# Designing a minibinder for a plasmid mobilization protein

A phenylalanine sits in the middle of this largely helical site, within reach of both helices of a 63-residue minibinder. The target is a plasmid mobilization protein from Sphingomonadaceae, possibly just one domain of it.

Target sequence: MARSPNKSIASSLQTLTVGARMTLDEVEKIDAAARAAHLDRSAYIRRVLKGRAIRFYPMEMLLAEAVALFSTMRISVELGRTEGLADAFDRLDALLDRMCVLSMEEPRP

Starting binder: MRRTRKELSRIAELWARAKRRFRELSEDDRDPEEIQALMLMYLQLLETEAEEILKERLEEEKQ

This is the structural model for those sequences.
Amino acid sequence: MARSPNKSIASSLQTLTVGARMTLDEVEKIDAAARAAHLDRSAYIRRVLKGRAIRFYPMEMLLAEAVALFSTMRISVELGRTEGLADAFDRLDALLDRMCVLSMEEPRP
Amino acid sequence: MRRTRKELSRIAELWARAKRRFRELSEDDRDPEEIQALMLMYLQLLETEAEEILKERLEEEKQ
């Protein structure tokens, strides 16, 4: 494993360039917004990225868990198995409560 | 547009109704096959509703 001498104490002082491919229309919109803010392109991009949290998808994770739970219960019922259904009911109640609370906290479009 | 709050409320109401129906039929000593069919109906509907919400949200995040 190669070790970089810059990894030690000075790593917090280093900068890296991060790139992404964009369409011409996307670049034109970014440049127009940067001009309106009196920033060059790079400064504008950096400010926007640092000012926005990367979205966590907690609702999508909870929804996926709910789908899996409904599916597991359905399969158990199809097979005539009742073990664990009471626990599944309780877990689903809690999951729906969490999703409802989370939906009140999400920003509207 | 995000309609998740309304859709989740609908799922929660449907789930509450399903649980009430399951209890009522169990207490009435109904045919086990009838109870099973009702449970499957509700569970499939709830699974489908939750899947559609998830699918819709994931497609929106692809923009």

All structures and binding effects here are computed; none are measured. Each round mutates the running best binder and is compared with it.

## The helical face

Problem: Categorise R to K at position 5, L to M at 8 and F to Y at 22: affinity-enhancing, reducing or neutral?

Solution: Predicted affinity-reducing, so the start stays. In the binder's first helix, K5 leaves the like-charged target R108, M8 trades target C100 for S103, and Y22 adds target L85 to F89. These contacts don't explain the loss.

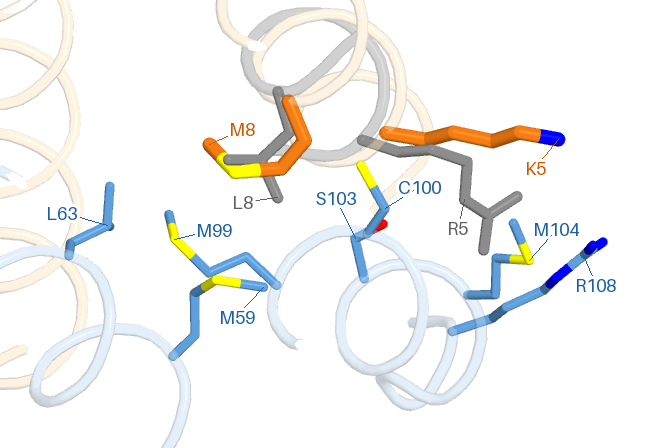
L to M at 8 and R to K at 5 near target M59, M99, S103 and R108, with old side chains gray, new ones orange and target residues blue. The close-ups each come from a single predicted structure, whose polar contacts are dashed; the text counts only contacts that most of the models share.

Problem: Estimate whether A to L at position 18, L to V at 40 and Q to K at 44 improve, impair or maintain binding.

Solution: They likely improve it, and all three carry forward. A18 has no steady contact, whereas L18 reaches target F89, plausibly burying more hydrophobic surface. In the second helix, V40 keeps target R74, V77 and E78, and K44 stays against R74. No mutation can be credited alone.

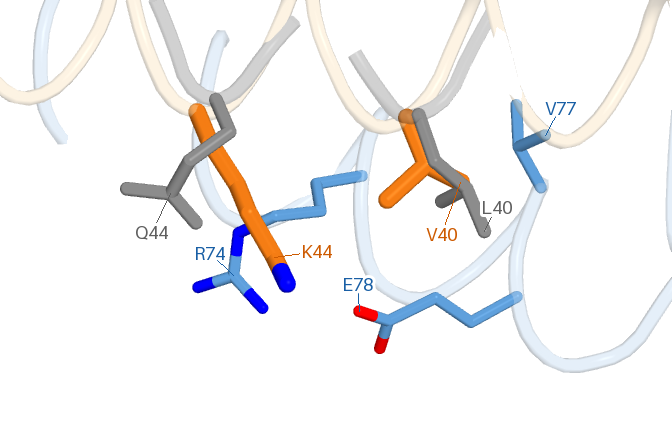
L to V at 40 and Q to K at 44 beside target R74, V77 and E78.

Problem: Should W to Y at position 15 with R to H at 57 be avoided?

Solution: Not necessarily; the pair is predicted neutral, and the running best stands. Y15 loses target F70 and M73 but keeps the hydrogen bond to D93 and adds one to the F89 backbone. H57 gives up salt bridges to target E60 and E106.

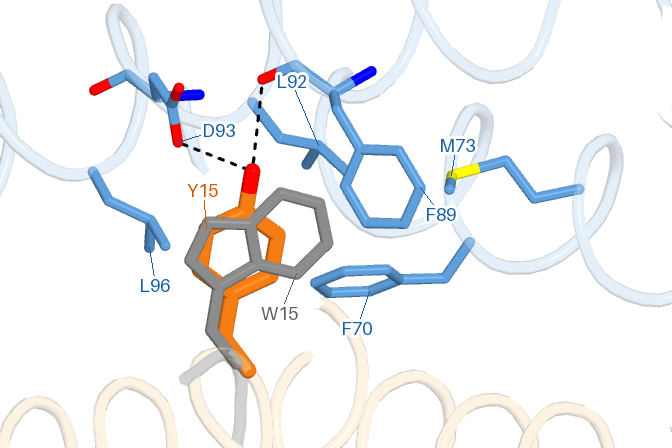
W to Y at 15 among target F70, M73, F89 and D93.

Problem: Would you tell me whether L to T at position 8 with L to H at 54 binds more tightly or more loosely?

Solution: Far more loosely, the prediction says, with no reliable placement of the binder. L8 had rested against target M99, and L54 against E60, L63 and A64. Polar replacements may suit these spots poorly, though either could be responsible.

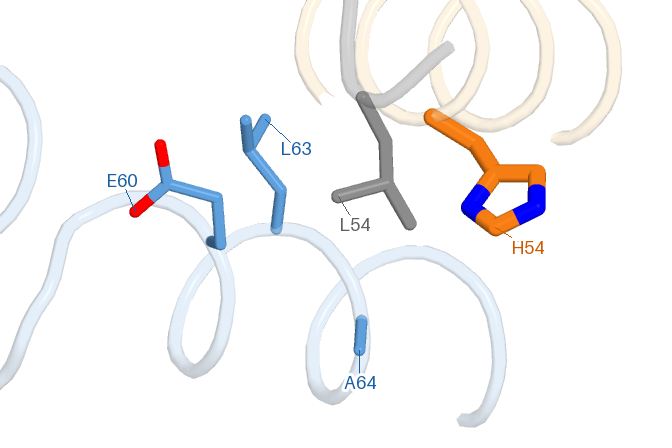
L to H at 54, overlaid on the running best's pose, by target E60, L63 and A64.

Problem: How would you categorise R to M at position 5 with R to F at 57?

Solution: Affinity-reducing, as modelled. M5 leaves target M104 and only grazes S103. F57 gains target L63 but forfeits the salt bridges to E60 and E106. H57 lost those too in a neutral round, so they are at most a partial explanation.

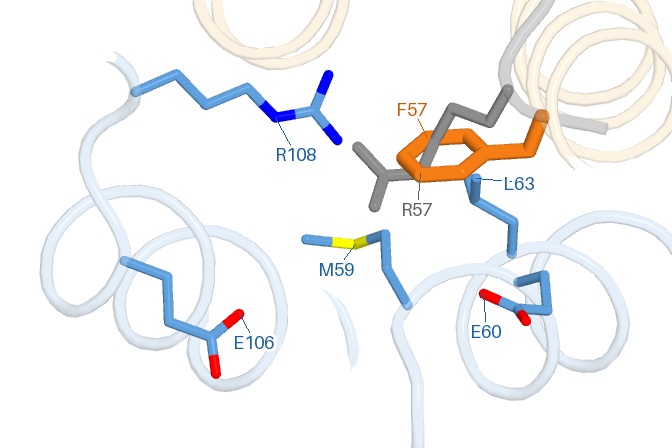
R to F at 57 near target M59, E60, L63 and E106.

## Around the target's F70 and V77

Problem: Estimate the effect of K to N at position 19, V to Y at 40 and A to W at 50.

Solution: They likely impair binding severely, leaving no trustworthy pose. Asparagine cannot reproduce K19's salt bridge to target D93. The large rings may also crowd places where V40 met target V77 and A50 met F70.

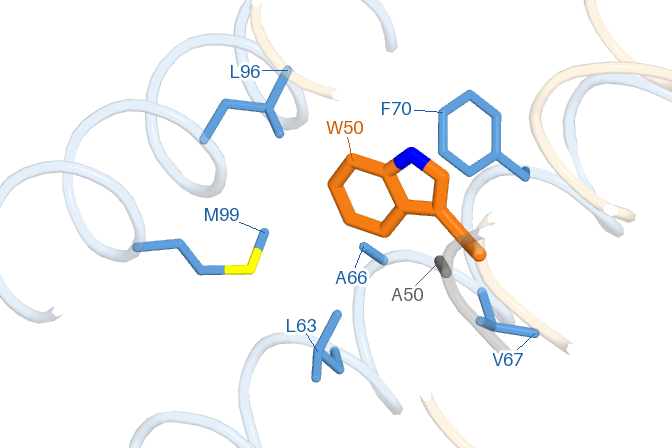
A to W at 50 amid target L63, V67, F70 and L96.

Problem: Should L to R at position 8, M to F at 39 and A to G at 50 be avoided?

Solution: Together, yes: predicted binding drops sharply, and the pose becomes uncertain. R8 puts a charge where leucine met target M99, and F39 replaces a flexible contact with target V77. G50 removes the methyl facing target F70 and may loosen the helix.

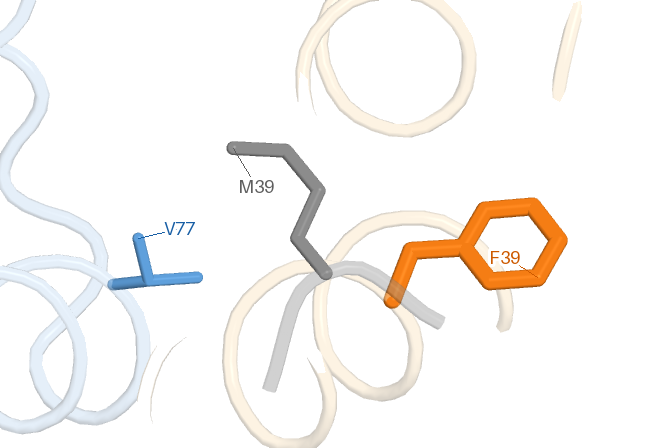
M to F at 39, overlaid on the running best's pose, beside target V77.

Problem: Does R to Y at position 2 with L to H at 46 bind more tightly or more loosely?

Solution: Neither; modelled binding is similar, and neither mutation is kept. Y2, in the binder's opening loop, loses R2's contact with target P109. H46 meets target F70 as leucine did. Binder W15 loses its hydrogen bond to target D93, at no evident net cost.

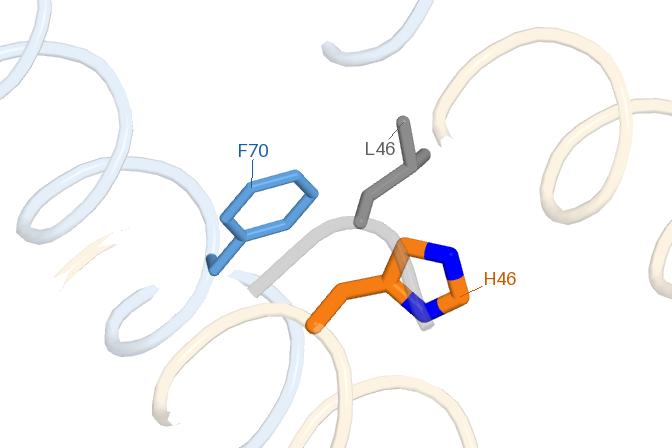
L to H at 46 against target F70.

Problem: Categorise R to V at position 5, E to K at 47 and L to F at 58.

Solution: Predicted affinity-neutral, so nothing changes. V5 slips off target M104, and F58 stays against target E60. K47 loses the salt bridge to target R74 but keeps S71 and gains V67, suggesting that this bridge is replaceable.

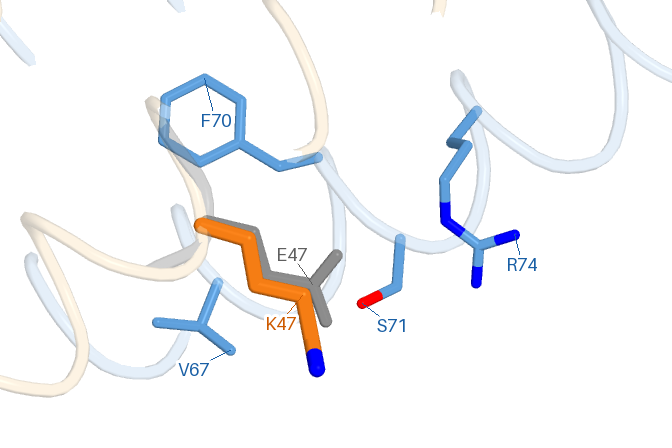
E to K at 47 near target V67, S71 and R74.

## The F89 patch and the site's edges

Problem: Do W to F at position 15, L to F at 18 and F to N at 22 improve, impair or maintain binding?

Solution: They likely impair it. F15 loses target M73 and the hydrogen bond to D93, while F18 still touches target F89. N22 keeps F89 but loses target L85, so thinner hydrophobic cover is a possible cause.

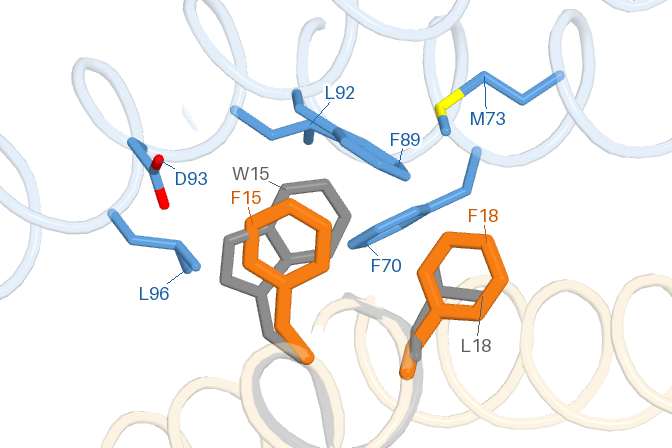
W to F at 15 and L to F at 18 near target F70, F89 and D93.

Problem: Should W to Y at position 15 with E to R at 61 be avoided?

Solution: No, it boosts predicted binding and becomes the running best. Y15 again replaces tryptophan's reach to target F70 and M73 with a hydrogen bond to the F89 backbone, retaining the one to D93. E61 sat by the like-charged target E60; R61 forms a salt bridge with it and touches Y57, though it nears the positive R55. The charge reversal is an appealing explanation, but neither mutation is tested alone.

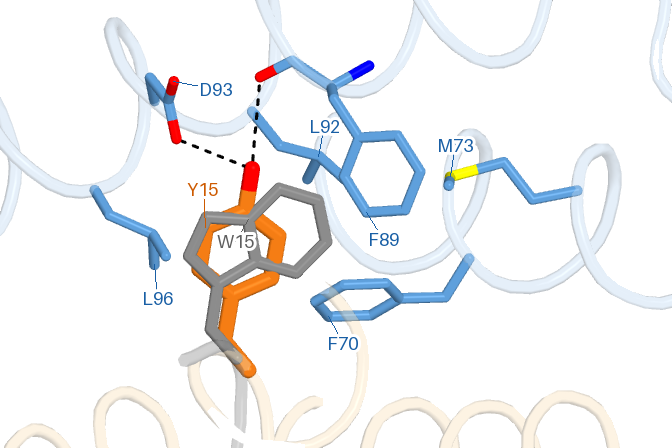
W to Y at 15 beside target F89, L92, D93 and L96.

Problem: Could you tell me whether R to H at position 5 with K to E at 44 tightens or loosens binding?

Solution: Neither; it is expected to bind about as well, and is set aside. R5 now hydrogen-bonds to the backbone of target S103 and M104, whereas H5 bonds only to S103. E44 still touches target R74 but approaches the like-charged E78.

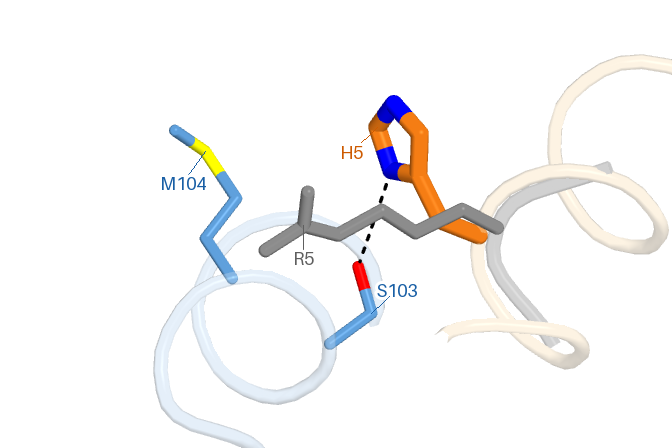
R to H at 5 by target S103 and M104.

Problem: Which category fits R to E at position 2 with E to M at 51?

Solution: Affinity-neutral, by prediction, so the running best holds. Neither residue at position 2 steadily touches the target. M51 lies against target V67 as glutamate did, and its greasier side chain brings no apparent gain.

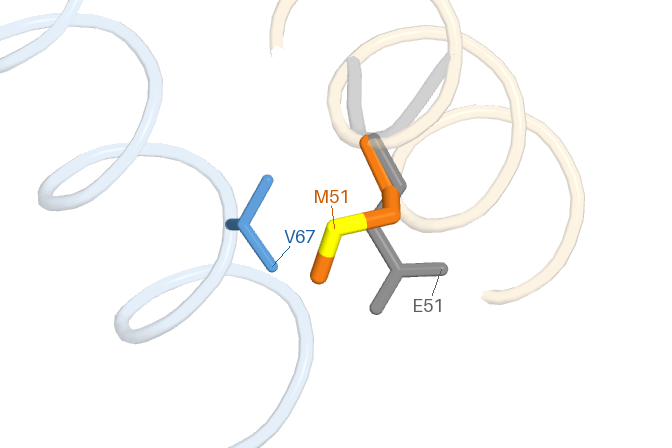
E to M at 51 against target V67.

Problem: Estimate how R to S at position 2 with R to K at 5 affects binding.

Solution: It likely maintains binding and is not adopted. Position 2 remains free of steady contacts. K5 touches target S103 but loses M104 and the backbone hydrogen bonds, which therefore seem to matter little.

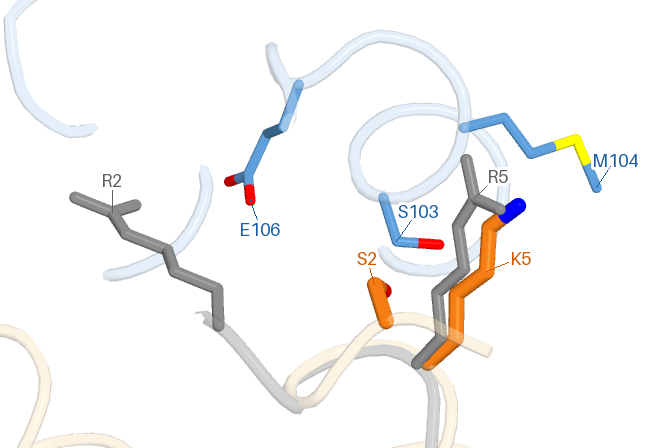
R to K at 5 and R to S at 2 near target S103, M104 and E106.

## The hydrophobic centre

Problem: Should I to V at position 11 with Y to F at 15 be avoided?

Solution: Not necessarily; it is computed to be neutral, and Y15 stays. V11, like isoleucine, just brushes target L96. F15 loses the hydrogen bonds to target F89 and D93 but reaches F70, hinting that the ring matters more than the hydroxyl.

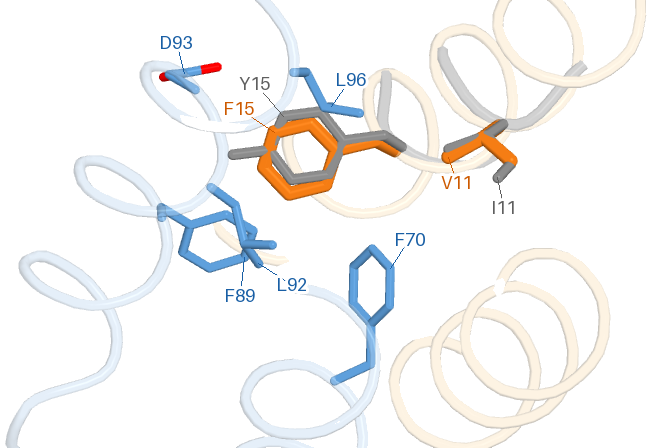
Y to F at 15 and I to V at 11 among target F70, F89, D93 and L96.

Problem: Would L to I at position 43 with L to F at 46 bind more tightly or more loosely?

Solution: Much more loosely, according to the prediction. I43 keeps target F70, M73 and R74 and adds V77, while F46 still meets F70. The contacts don't account for the drop; isoleucine's branching or phenylalanine's bulk might strain the fit.

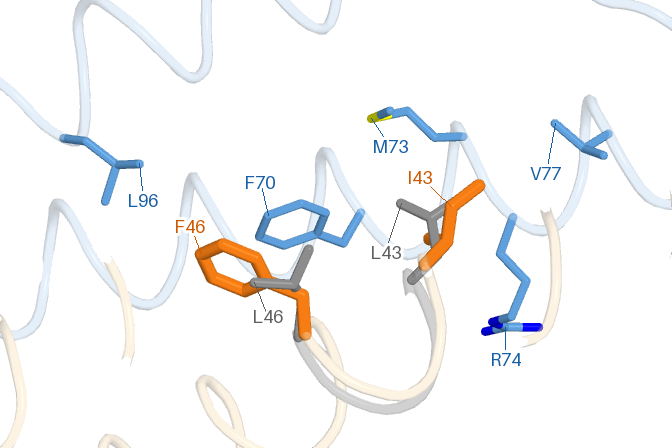
L to I at 43 and L to F at 46 around target F70, M73, R74 and V77.

Problem: Categorise L to F at position 43, I to L at 53 and L to K at 54.

Solution: Predicted affinity-neutral, and not carried forward. F43 retains target F70, M73 and R74, and L53 retains target L63. K54 keeps target E60, L63 and A64, perhaps because its long stem can stand in for leucine.

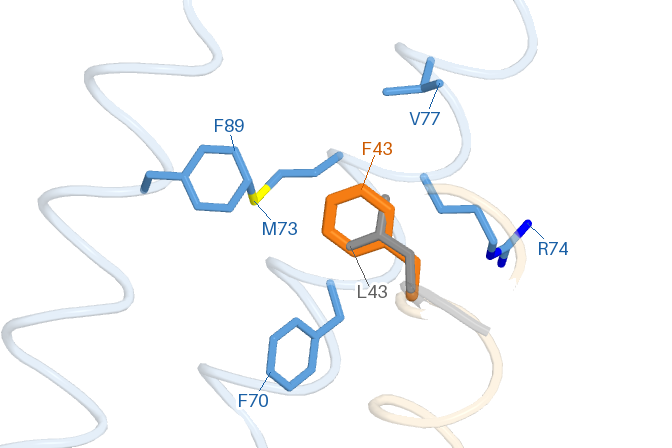
L to F at 43 beside target F70, M73 and R74.

## What this target wants

The overall best comes from round 11 and carries binder Y15, L18, V40, K44 and R61. It is predicted to bind better than the start, with a confidently modelled interface.

Final binder: MRRTRKELSRIAELYARLKRRFRELSEDDRDPEEIQALMVMYLKLLETEAEEILKERLEERKQ

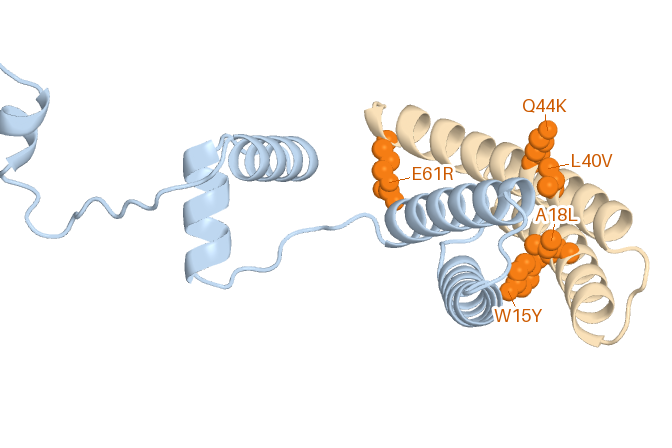
The final complex, with the target pale blue, the binder pale orange and side chains that differ from the start as orange spheres.

Around target F89, the predictions favor an aromatic ring at binder position 15, leucine at 18 and phenylalanine at 22, with K19 pairing with target D93. Around target F70, they favor leucine or phenylalanine at 43, leucine or histidine at 46 and alanine at 50. Binder M39 and V40 cover target V77, and L8 meets target M99. Near target E60, they favor leucine or lysine at 54 and arginines at 57 and 61. Binder positions 2, 5, 44, 47 and 51 appear more forgiving.

The predictions argue against polar residues at 8, histidine at 54, tryptophan or glycine at 50, and I43 paired with F46. Each was tried only alongside other mutations, so these warnings apply most firmly to the combinations.